Biochemist: The target is an XRE family transcriptional regulator: MIPEIDRDRLAMDTRDWLKSTGLSTRNASSAHEGLNPAMISRACSCQVLSAASHLALCTAMGVDPSDYLVFHDRGQRNQAVTASAQRETPRAVP

The starting antibody Fv is: VH: EVKLVESGGGLVKLGGSLKLSCAASGFTFSKNAMSWVRQTPEKRLELVAAIDGKNGNTYYPDTVKGLFTISRDNAKNTLYLQMSRLKSEDTALYYCTRDPSLNFRSRIFDYWGQGTSVTVSS VL: DIVLTQSTSSLSASLGDRVTITCRASQDINDRLSWYQQRPDGTVKLLIYYADSLLSGVPSRFSGSGSGTDYSLTITNLEQEDIATYFCQQHGYSSPTTFGGGTKLEIK

Modelled complex:
């Protein structure tokens, strides 16, 4: 079992958070220590965040960073399942 | 992988009761909001109940408020729907779903089970 | 409650076609709209959220667009696996979440 961040879920919550604040990405990021517009943009685009960025974003949104924990078997990815799957990437374990 | 498996559906008489279960795996169940969405015989989808992972807050539409109870057992990774005083309008396919945190008030059902069928007969 | 209207209940198209499914909201929903695919076997999958954000793993031939009250789902290069009923859903920010009536897509 490989722990990963559910990046689709994080993107959904980040988009929802921005809409709920009524603020621009720039203004929302400037209101919080350690947050910048690029971090928000990466989250909304399902891109990988550093641990510090993940923690800063979740703190700003008032959510527990571990809410996004998901587990995959070897050879599977943290992805929403739809009509077709993305190409799997190799893993070291188990 | 995220997996949701519903059970407990079946045939039940008008006015009867039924308890549905949903077994969840592949994610931290206790930290995720969960919902029941049903599809009527006319193929219409409607939210029936939701429960927050953080606060345990619940939501019910007026059509089932006071009749249905959503609950969860985080130790068993199981979501429940207790249905009471069932009416013919409650006949539907009941889906277990995962949704985002209720703190932002948006519902996006990103994973669905296969559904469990409930038929209410006269 | 916010009513979502999918004016076309059934749609026929050929393999390889481009199809567009529409969804109209009874009031401005500020892009809080998702699209779901329900296959004939009852399997339901999220395709698009926040009007135009494609869920990971969904083929790029699916796209969403729109704003305010008018939204659409576009499928290009239609494939056999796309036979399904498509539902729009507004996320329920200021009122309870609701679904559209569905648009059944058939391959002729």
């Amino acid at each position: 079992m490989i722990p990963e961040i559910d990046r689709d879920r994080l993107a959904m919550d980040t988009r929802d958070w921005l809409k709920s604040t009524g603020l621009s990405t720039r203004n929302a990021s400037s209101a919080h220590e350690g947050l910048n517009p690029a971090m928000i943009s990466r989250a909304c685009s399902c891109q990988v965040l550093s641990a510090a960025s993940h923690l800063a974003l979740c703190t700003a949104m008032g959510v527990d960073p571990s809410d996004y924990l998901v587990f995959h078997d070897r050879g599977q990815r943290n992805q929403a399942v739809t009509a077709s799957a993305q190409r799997e990437t190799p893993r070291a374990v188990p | 992988e995220v997996k949701l498996v519903e059970s407990g559906g079946g045939l039940v008489k008008l006015g009867g009761s039924l308890k549905l279960s949903c077994a969840a795996s592949g994610f931290t169940f206790s930290k995720n909001a969960m919902s029941w969405v049903r599809q009527t015989p006319e193929k219409r989808l409607e939210l029936v109940a939701a429960i927050d992972g953080k606060n345990g807050n619940t939501y019910y539409p007026d059509t089932v408020k006071g009749l249905f109870t959503i609950s969860r057992d985080n130790a068993k990774n199981t979501l429940y729907l207790q249905m009471s005083r069932l009416k013919s309008e409650d006949t539907a396919l009941y889906y277990c779903t995962r949704d985002p945190s209720l703190n932002f008030r948006s519902r996006i059902f990103d994973y669905w089970g296969q559904g469990t069928s409930v038929t209410v007969s006269s | 409650d916010i009513v979502l209207t999918q004016s076309t209940s059934s749609l026929s198209a050929s393999l390889g076609d481009r199809v567009t499914i529409t969804c109209r909201a009874s009031q401005d929903i500020n892009d809080r709209l998702s699209w779901y695919q329900q296959r004939p076997d009852g399997t339901v999958k999220l395709l698009i959220y926040y009007a135009d954000s494609l869920l990971s793993g969904v083929p790029s031939r699916f796209s969403g667009s729109g704003s305010g009250t008018d939204y659409s789902l576009t499928i290009t290069n239609l494939e056999q696996e796309d036979i399904a009923t498509y539902f729009c859903q507004q996320h329920g920010y200021s009122s309870p979440t609701t679904f559209g009536g569905g648009t059944k897509l058939e391959i002729k």

Structural biologist: All structures and binding outcomes here are computed predictions, with no measurements behind them.

Biochemist: Numbering each chain sequentially, with H: and L: for the heavy and light chains and no prefix for the target, do H:G53A and H:P100L undermine what the starting design does well?

Structural biologist: No, they build on it, with a large predicted gain, and this becomes the parent sequence. H:Pro100, in CDR-H3, touches only Arg9, whereas leucine lies against Asp8, Arg9 and Met12 and hydrogen-bonds to Arg9 through its backbone. The binder shifts, bringing H:Ser101 to Met12 and Asp13 and H:Leu102 to Arg9, while giving up links to Phe71 and Asp64. Neither H:Gly53 nor its replacement makes a lasting contact, so leucine is the likelier cause, though the changes are not tested separately.

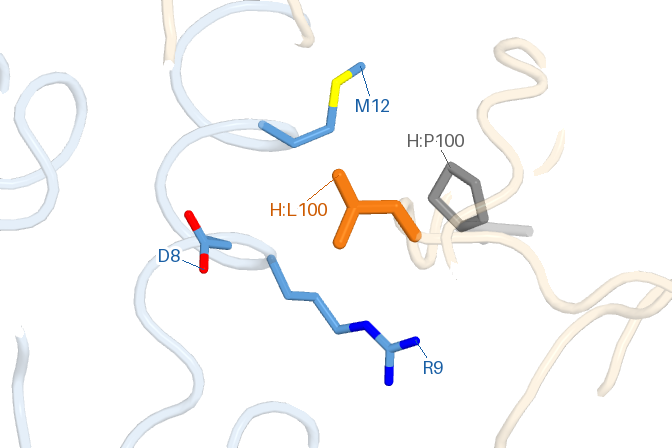
H:P100L beside Asp8, Arg9 and Met12, with the old binder laid onto the new pose, the old side chain gray, the new one orange and target residues blue. Here and below, any dashes link polar atoms that lie close in one sampled model; the discussion ignores those that don't recur across predictions.

Biochemist: What's the verdict on H:R107P?

Structural biologist: Unfavourable, with much weaker predicted binding. H:Arg107 has no steady target contact, yet the variant cannot be placed reliably on the target. Lost contacts don't explain that, but proline restricts the backbone and may distort CDR-H3.

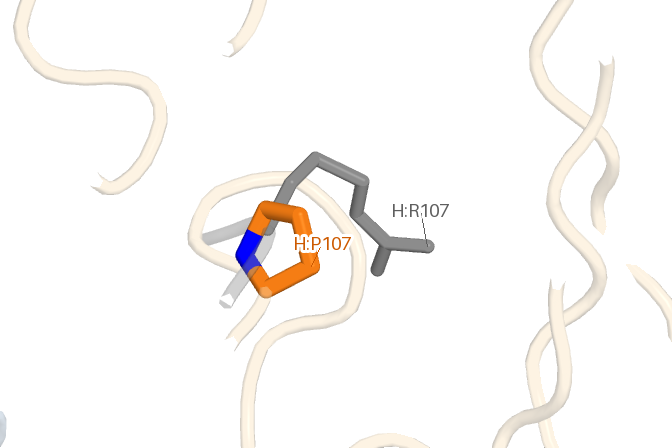
H:R107P, with no target residue near enough to draw.

Biochemist: Verdict on H:R98S with H:L100Y?

Structural biologist: Strongly detrimental in the prediction, with no dependable binding arrangement. Serine removes a positive charge near Arg9, which looks helpful, but tyrosine may be too bulky for leucine's place against Asp8, Arg9 and Met12. H:Arg98 could also support the loop's base, so either change may be responsible.

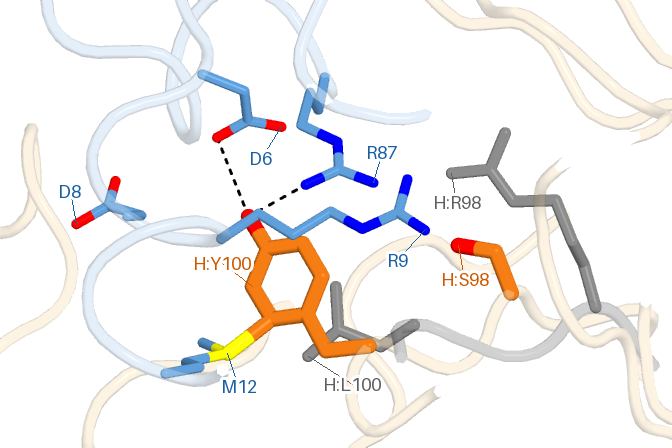
H:L100Y and H:R98S with Asp6, Asp8, Arg9, Met12 and Arg87.

Biochemist: Is H:D99F likely to hurt the interaction?

Structural biologist: No, it is predicted to help, and it joins the parent sequence. Both residues make the same backbone hydrogen bond to Arg9, so the contacts don't explain the gain. Phenylalanine may favour a useful CDR-H3 shape.

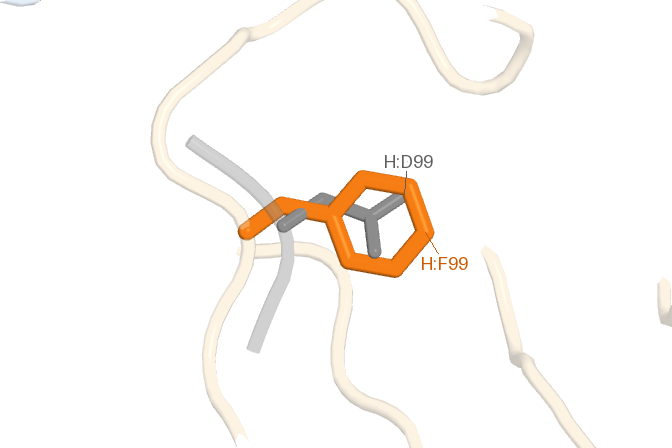
H:D99F, with no target residue within drawing range.

Biochemist: Is the version with H:N32A, H:L100E and L:H91Y a better binder than the parent sequence?

Structural biologist: No, it is predicted to be far poorer, and its placement is uncertain. In the parent, H:Asn32 hydrogen-bonds to Arg9, while H:Leu100 and L:His91 rest against Met12. Alanine cannot make that side-chain bond, and glutamate would put a negative charge beside Asp8 and nonpolar Met12. Both are plausible costs, as is the tyrosine's bulk.

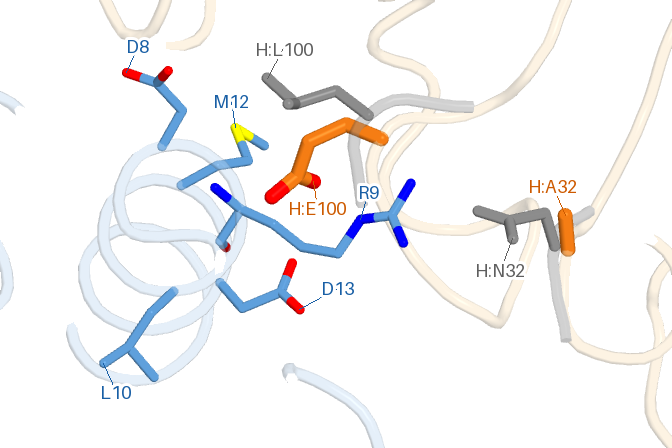
H:L100E and H:N32A laid onto the parent's pose, near Asp8, Arg9, Met12 and Asp13.

Biochemist: Does pairing H:L100E with H:L102F undermine the parent's interface?

Structural biologist: Yes, severely, according to the prediction, which finds no convincing complex. H:Leu102 normally nestles against Arg9, Asp67 and Tyr68, with a backbone hydrogen bond to Asp13, and a rigid ring may fit less well there. H:L100E again accompanies a large loss, which suggests that charge suits that position poorly, without isolating the effect.

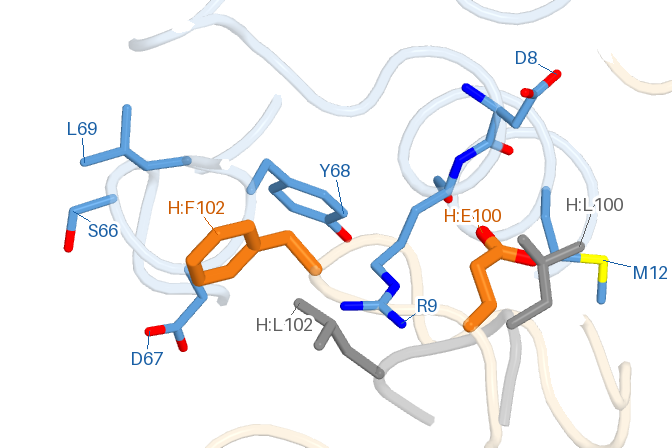
H:L102F and H:L100E laid onto the parent's pose, near Asp8, Arg9, Met12, Asp67 and Tyr68.

Biochemist: What's the verdict on H:N32D plus H:L102Y?

Structural biologist: Unfavourable, with weaker modelled binding. Aspartate turns the hydrogen bond to Arg9 into a salt bridge. Tyrosine keeps leucine's packing partners and adds hydrogen bonds to Arg9 and the backbone of Asp67. However, the pose moves and the backbone bond to Asp13 disappears, which may outweigh those additions.

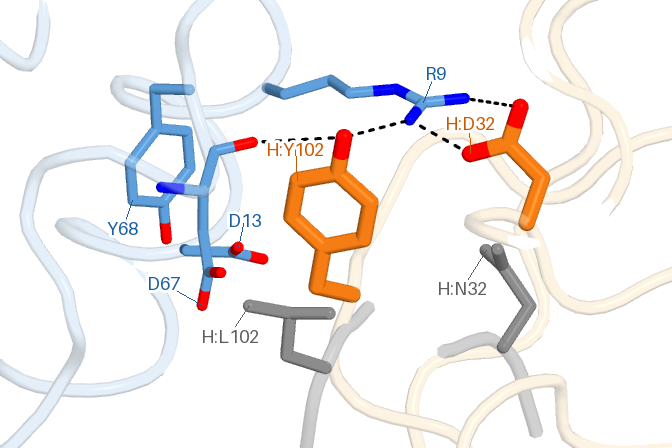
H:L102Y and H:N32D with Arg9, Asp13, Asp67 and Tyr68.

Biochemist: Verdict on H:R98G, H:F99W and L:S56F?

Structural biologist: Highly detrimental to predicted binding, leaving no trustworthy pose. L:Ser56 hydrogen-bonds to Asp8 through both backbone and side chain, and phenylalanine may crowd that spot. Glycine and tryptophan could also reshape CDR-H3 where it meets Arg9. This trial cannot separate those effects.

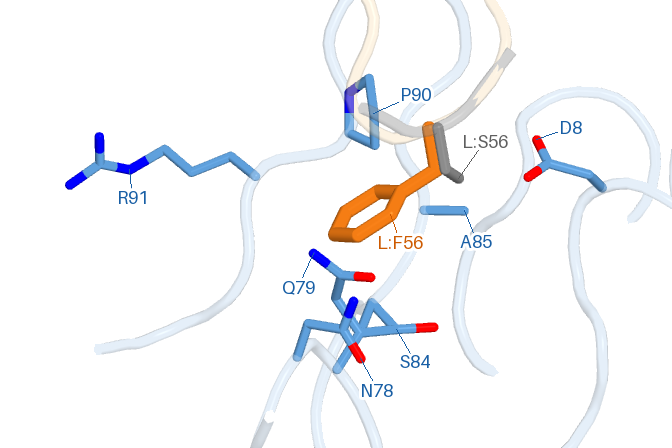
L:S56F laid onto the parent's pose, with target residues including Asp8, Asn78 and Gln79.

Biochemist: Are H:L102F, L:Y49F and L:Y50R likely to hurt?

Structural biologist: Yes, they are expected to hurt badly, and no clear binding mode emerges. L:Tyr50 lies along a target helix, touching Met12, Arg15, Asp16 and Lys19 and hydrogen-bonding to Arg15 and Asp16. Arginine there might be repelled by Arg15 and Lys19. L:Tyr49, against Ala11 and Met12, also loses its hydroxyl, and H:L102F remains a suspect.

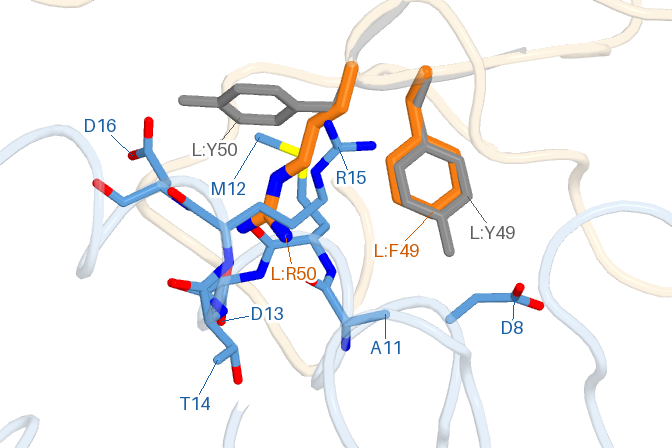
L:Y50R and L:Y49F laid onto the parent's pose, near Asp8, Ala11, Met12, Arg15 and Asp16.

Biochemist: Do H:S106K, L:N30S and L:Y50E make a better binder?

Structural biologist: No, a much poorer one in the prediction, without a settled position. H:Ser106 gives up the hydroxyl that bonds to Asp16, while L:Asn30 only grazes Lys19 in the parent. Neither charge replacing L:Tyr50 fares well, so its broad aromatic surface may matter, though both trials include other changes.

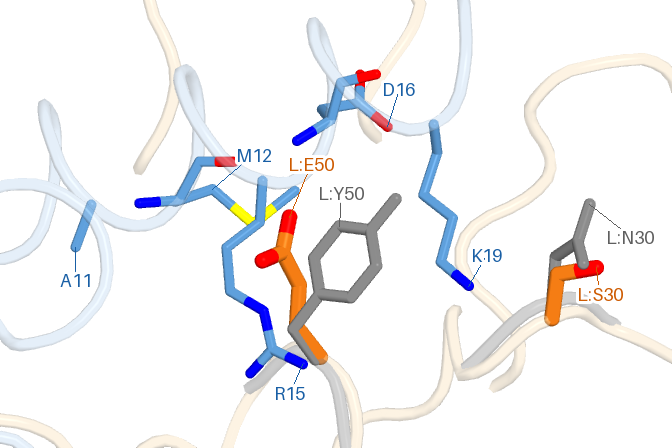
L:Y50E and L:N30S laid onto the parent's pose, near Met12, Arg15, Asp16 and Lys19.

Biochemist: Do H:L102A and L:Y49E undermine what the parent does well?

Structural biologist: Yes, predicted binding falls sharply, and the complex is poorly defined. Alanine is probably too short to fill leucine's place against Arg9, Asp67 and Tyr68. Glutamate, meanwhile, offers a charge to nonpolar Ala11 and Met12, where tyrosine offers a ring.

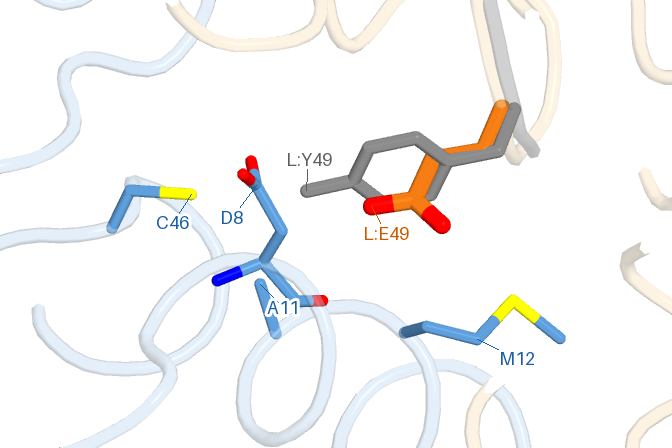
L:Y49E laid onto the parent's pose, near Asp8, Ala11, Met12 and Cys46.

Biochemist: What's the verdict on H:N32G with H:D110G?

Structural biologist: Unfavourable, with far weaker computed binding. The hydrogen bond from H:Asn32 to Arg9 dwindles to a glancing touch, and H:Asp110's faint contact with Arg9 goes. The binder shifts, recovering the starting links to Phe71 and Asp64 but losing light-chain contacts with Ala11 and Arg15, including the salt bridge from L:Asp52. That suggests the grip on the helix is worth more.

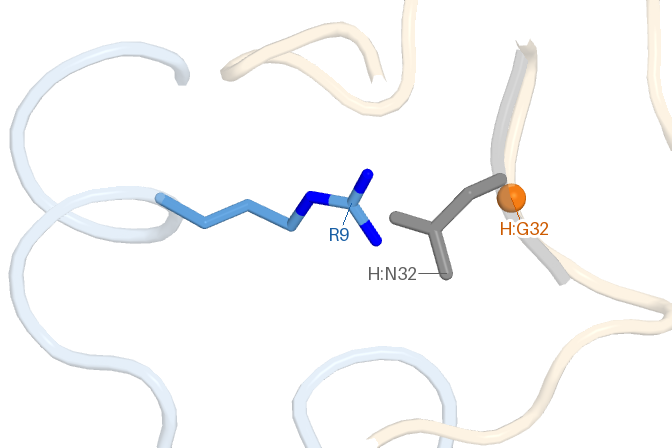
H:N32G beside Arg9.

Biochemist: Verdict on L:L54Y and L:Y93R?

Structural biologist: Detrimental, as modelled. L:Leu54 only brushes Asp8, whereas tyrosine reaches Arg87 and Glu88. L:Arg93 replaces packing against Asp16 with a salt bridge. But the pose changes, so that H:Leu100 no longer packs against Arg9, nor L:Tyr49 against Ala11. The new contacts seem to come at the expense of central ones.

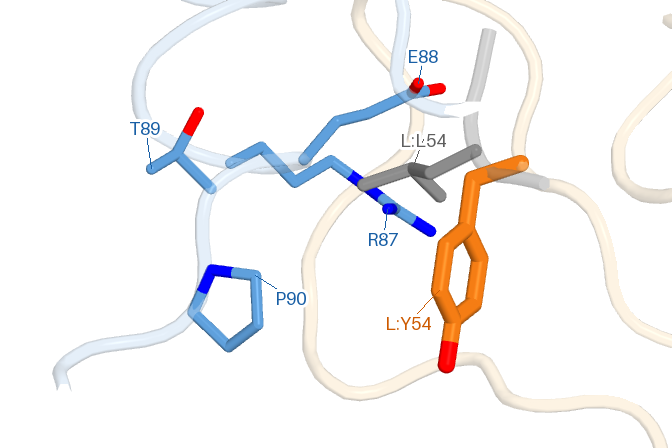
L:L54Y with Arg87, Glu88, Thr89 and Pro90.

Biochemist: Are H:I108V, L:S56G and L:H91F likely to hurt the interaction?

Structural biologist: No, they are predicted to help, and all three enter the parent sequence. The pose adjusts, with valine and phenylalanine both keeping their predecessors' contact with Met12. Glycine loses serine's side-chain bond to Asp8 but retains the backbone one. Phenylalanine may suit methionine better than the more polar histidine does, although no single change can take the credit.

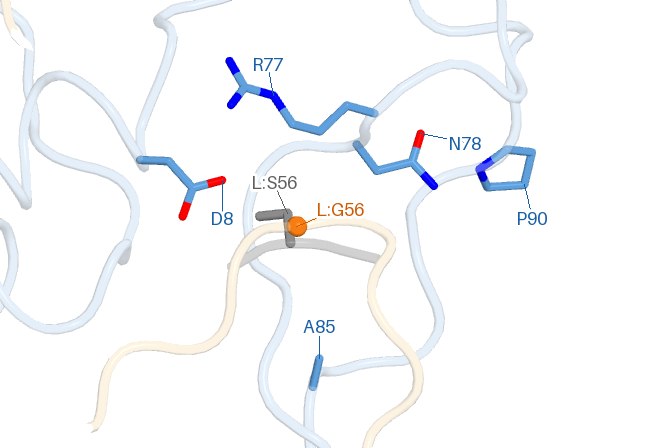
L:S56G with Asp8, Arg77, Asn78, Ala85 and Pro90.

Biochemist: Is the H:L102N version a better binder than the parent sequence?

Structural biologist: No, they are predicted to be on par, so leucine stays. Asparagine keeps the packing against Arg9 and Tyr68 and the backbone bond to Asp13, adding hydrogen bonds to Arg9 and the backbone of Asp67. Losses elsewhere may offset these: H:Lys31's salt bridge to Asp67 and H:Leu100's packing against Arg9.

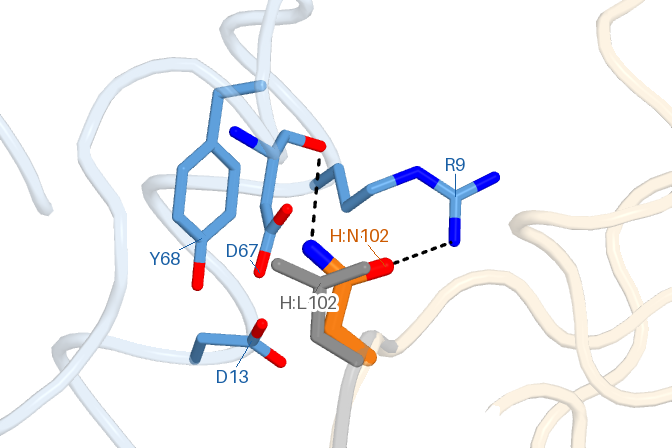
H:L102N with Arg9, Asp13, Asp67 and Tyr68.

Biochemist: Which design comes out best overall?

Structural biologist: The one carrying H:G53A, H:D99F, H:P100L, H:I108V, L:S56G and L:H91F. It has a confidently modelled interface and is predicted to bind far better than the start: VH: EVKLVESGGGLVKLGGSLKLSCAASGFTFSKNAMSWVRQTPEKRLELVAAIDAKNGNTYYPDTVKGLFTISRDNAKNTLYLQMSRLKSEDTALYYCTRFLSLNFRSRVFDYWGQGTSVTVSS VL: DIVLTQSTSSLSASLGDRVTITCRASQDINDRLSWYQQRPDGTVKLLIYYADSLLGGVPSRFSGSGSGTDYSLTITNLEQEDIATYFCQQFGYSSPTTFGGGTKLEIK

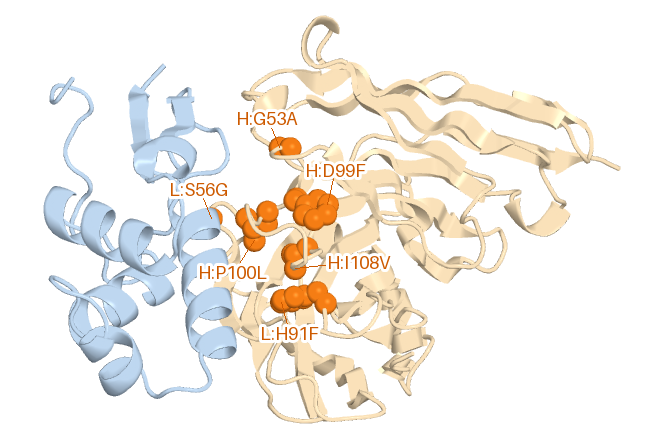
The whole final complex, with the target pale blue, the binder pale orange and side chains that differ from the start as orange spheres.

Biochemist: What does this target want from a binder?

Structural biologist: The predictions favour a close grip on the helical face from Asp8 to Lys19. Met12 takes nonpolar and aromatic partners: H:Leu100, H:Val108, L:Tyr49, L:Tyr50 and L:Phe91. Arg9 takes hydrogen bonds from H:Asn32 and the CDR-H3 backbone, plus packing from a medium-sized side chain, either H:Leu102 or asparagine.

Polar partners surround that core: H:Ser101 for Asp13, H:Asn103 and H:Ser106 for Asp16, L:Asp52 for Arg15 and L:Asp31 for Lys19. A residue as small as L:Gly56 suffices for the backbone bond to Asp8.

The predictions disfavour proline in place of H:Arg107. With less certainty, because the changes come in groups, they also disfavour charges replacing H:Leu100, L:Tyr49 or L:Tyr50, rings or alanine replacing H:Leu102, and shrinking H:Asn32 or H:Arg98. Extra salt bridges or outlying contacts appear to be a poor trade when they disturb the hold on the helix.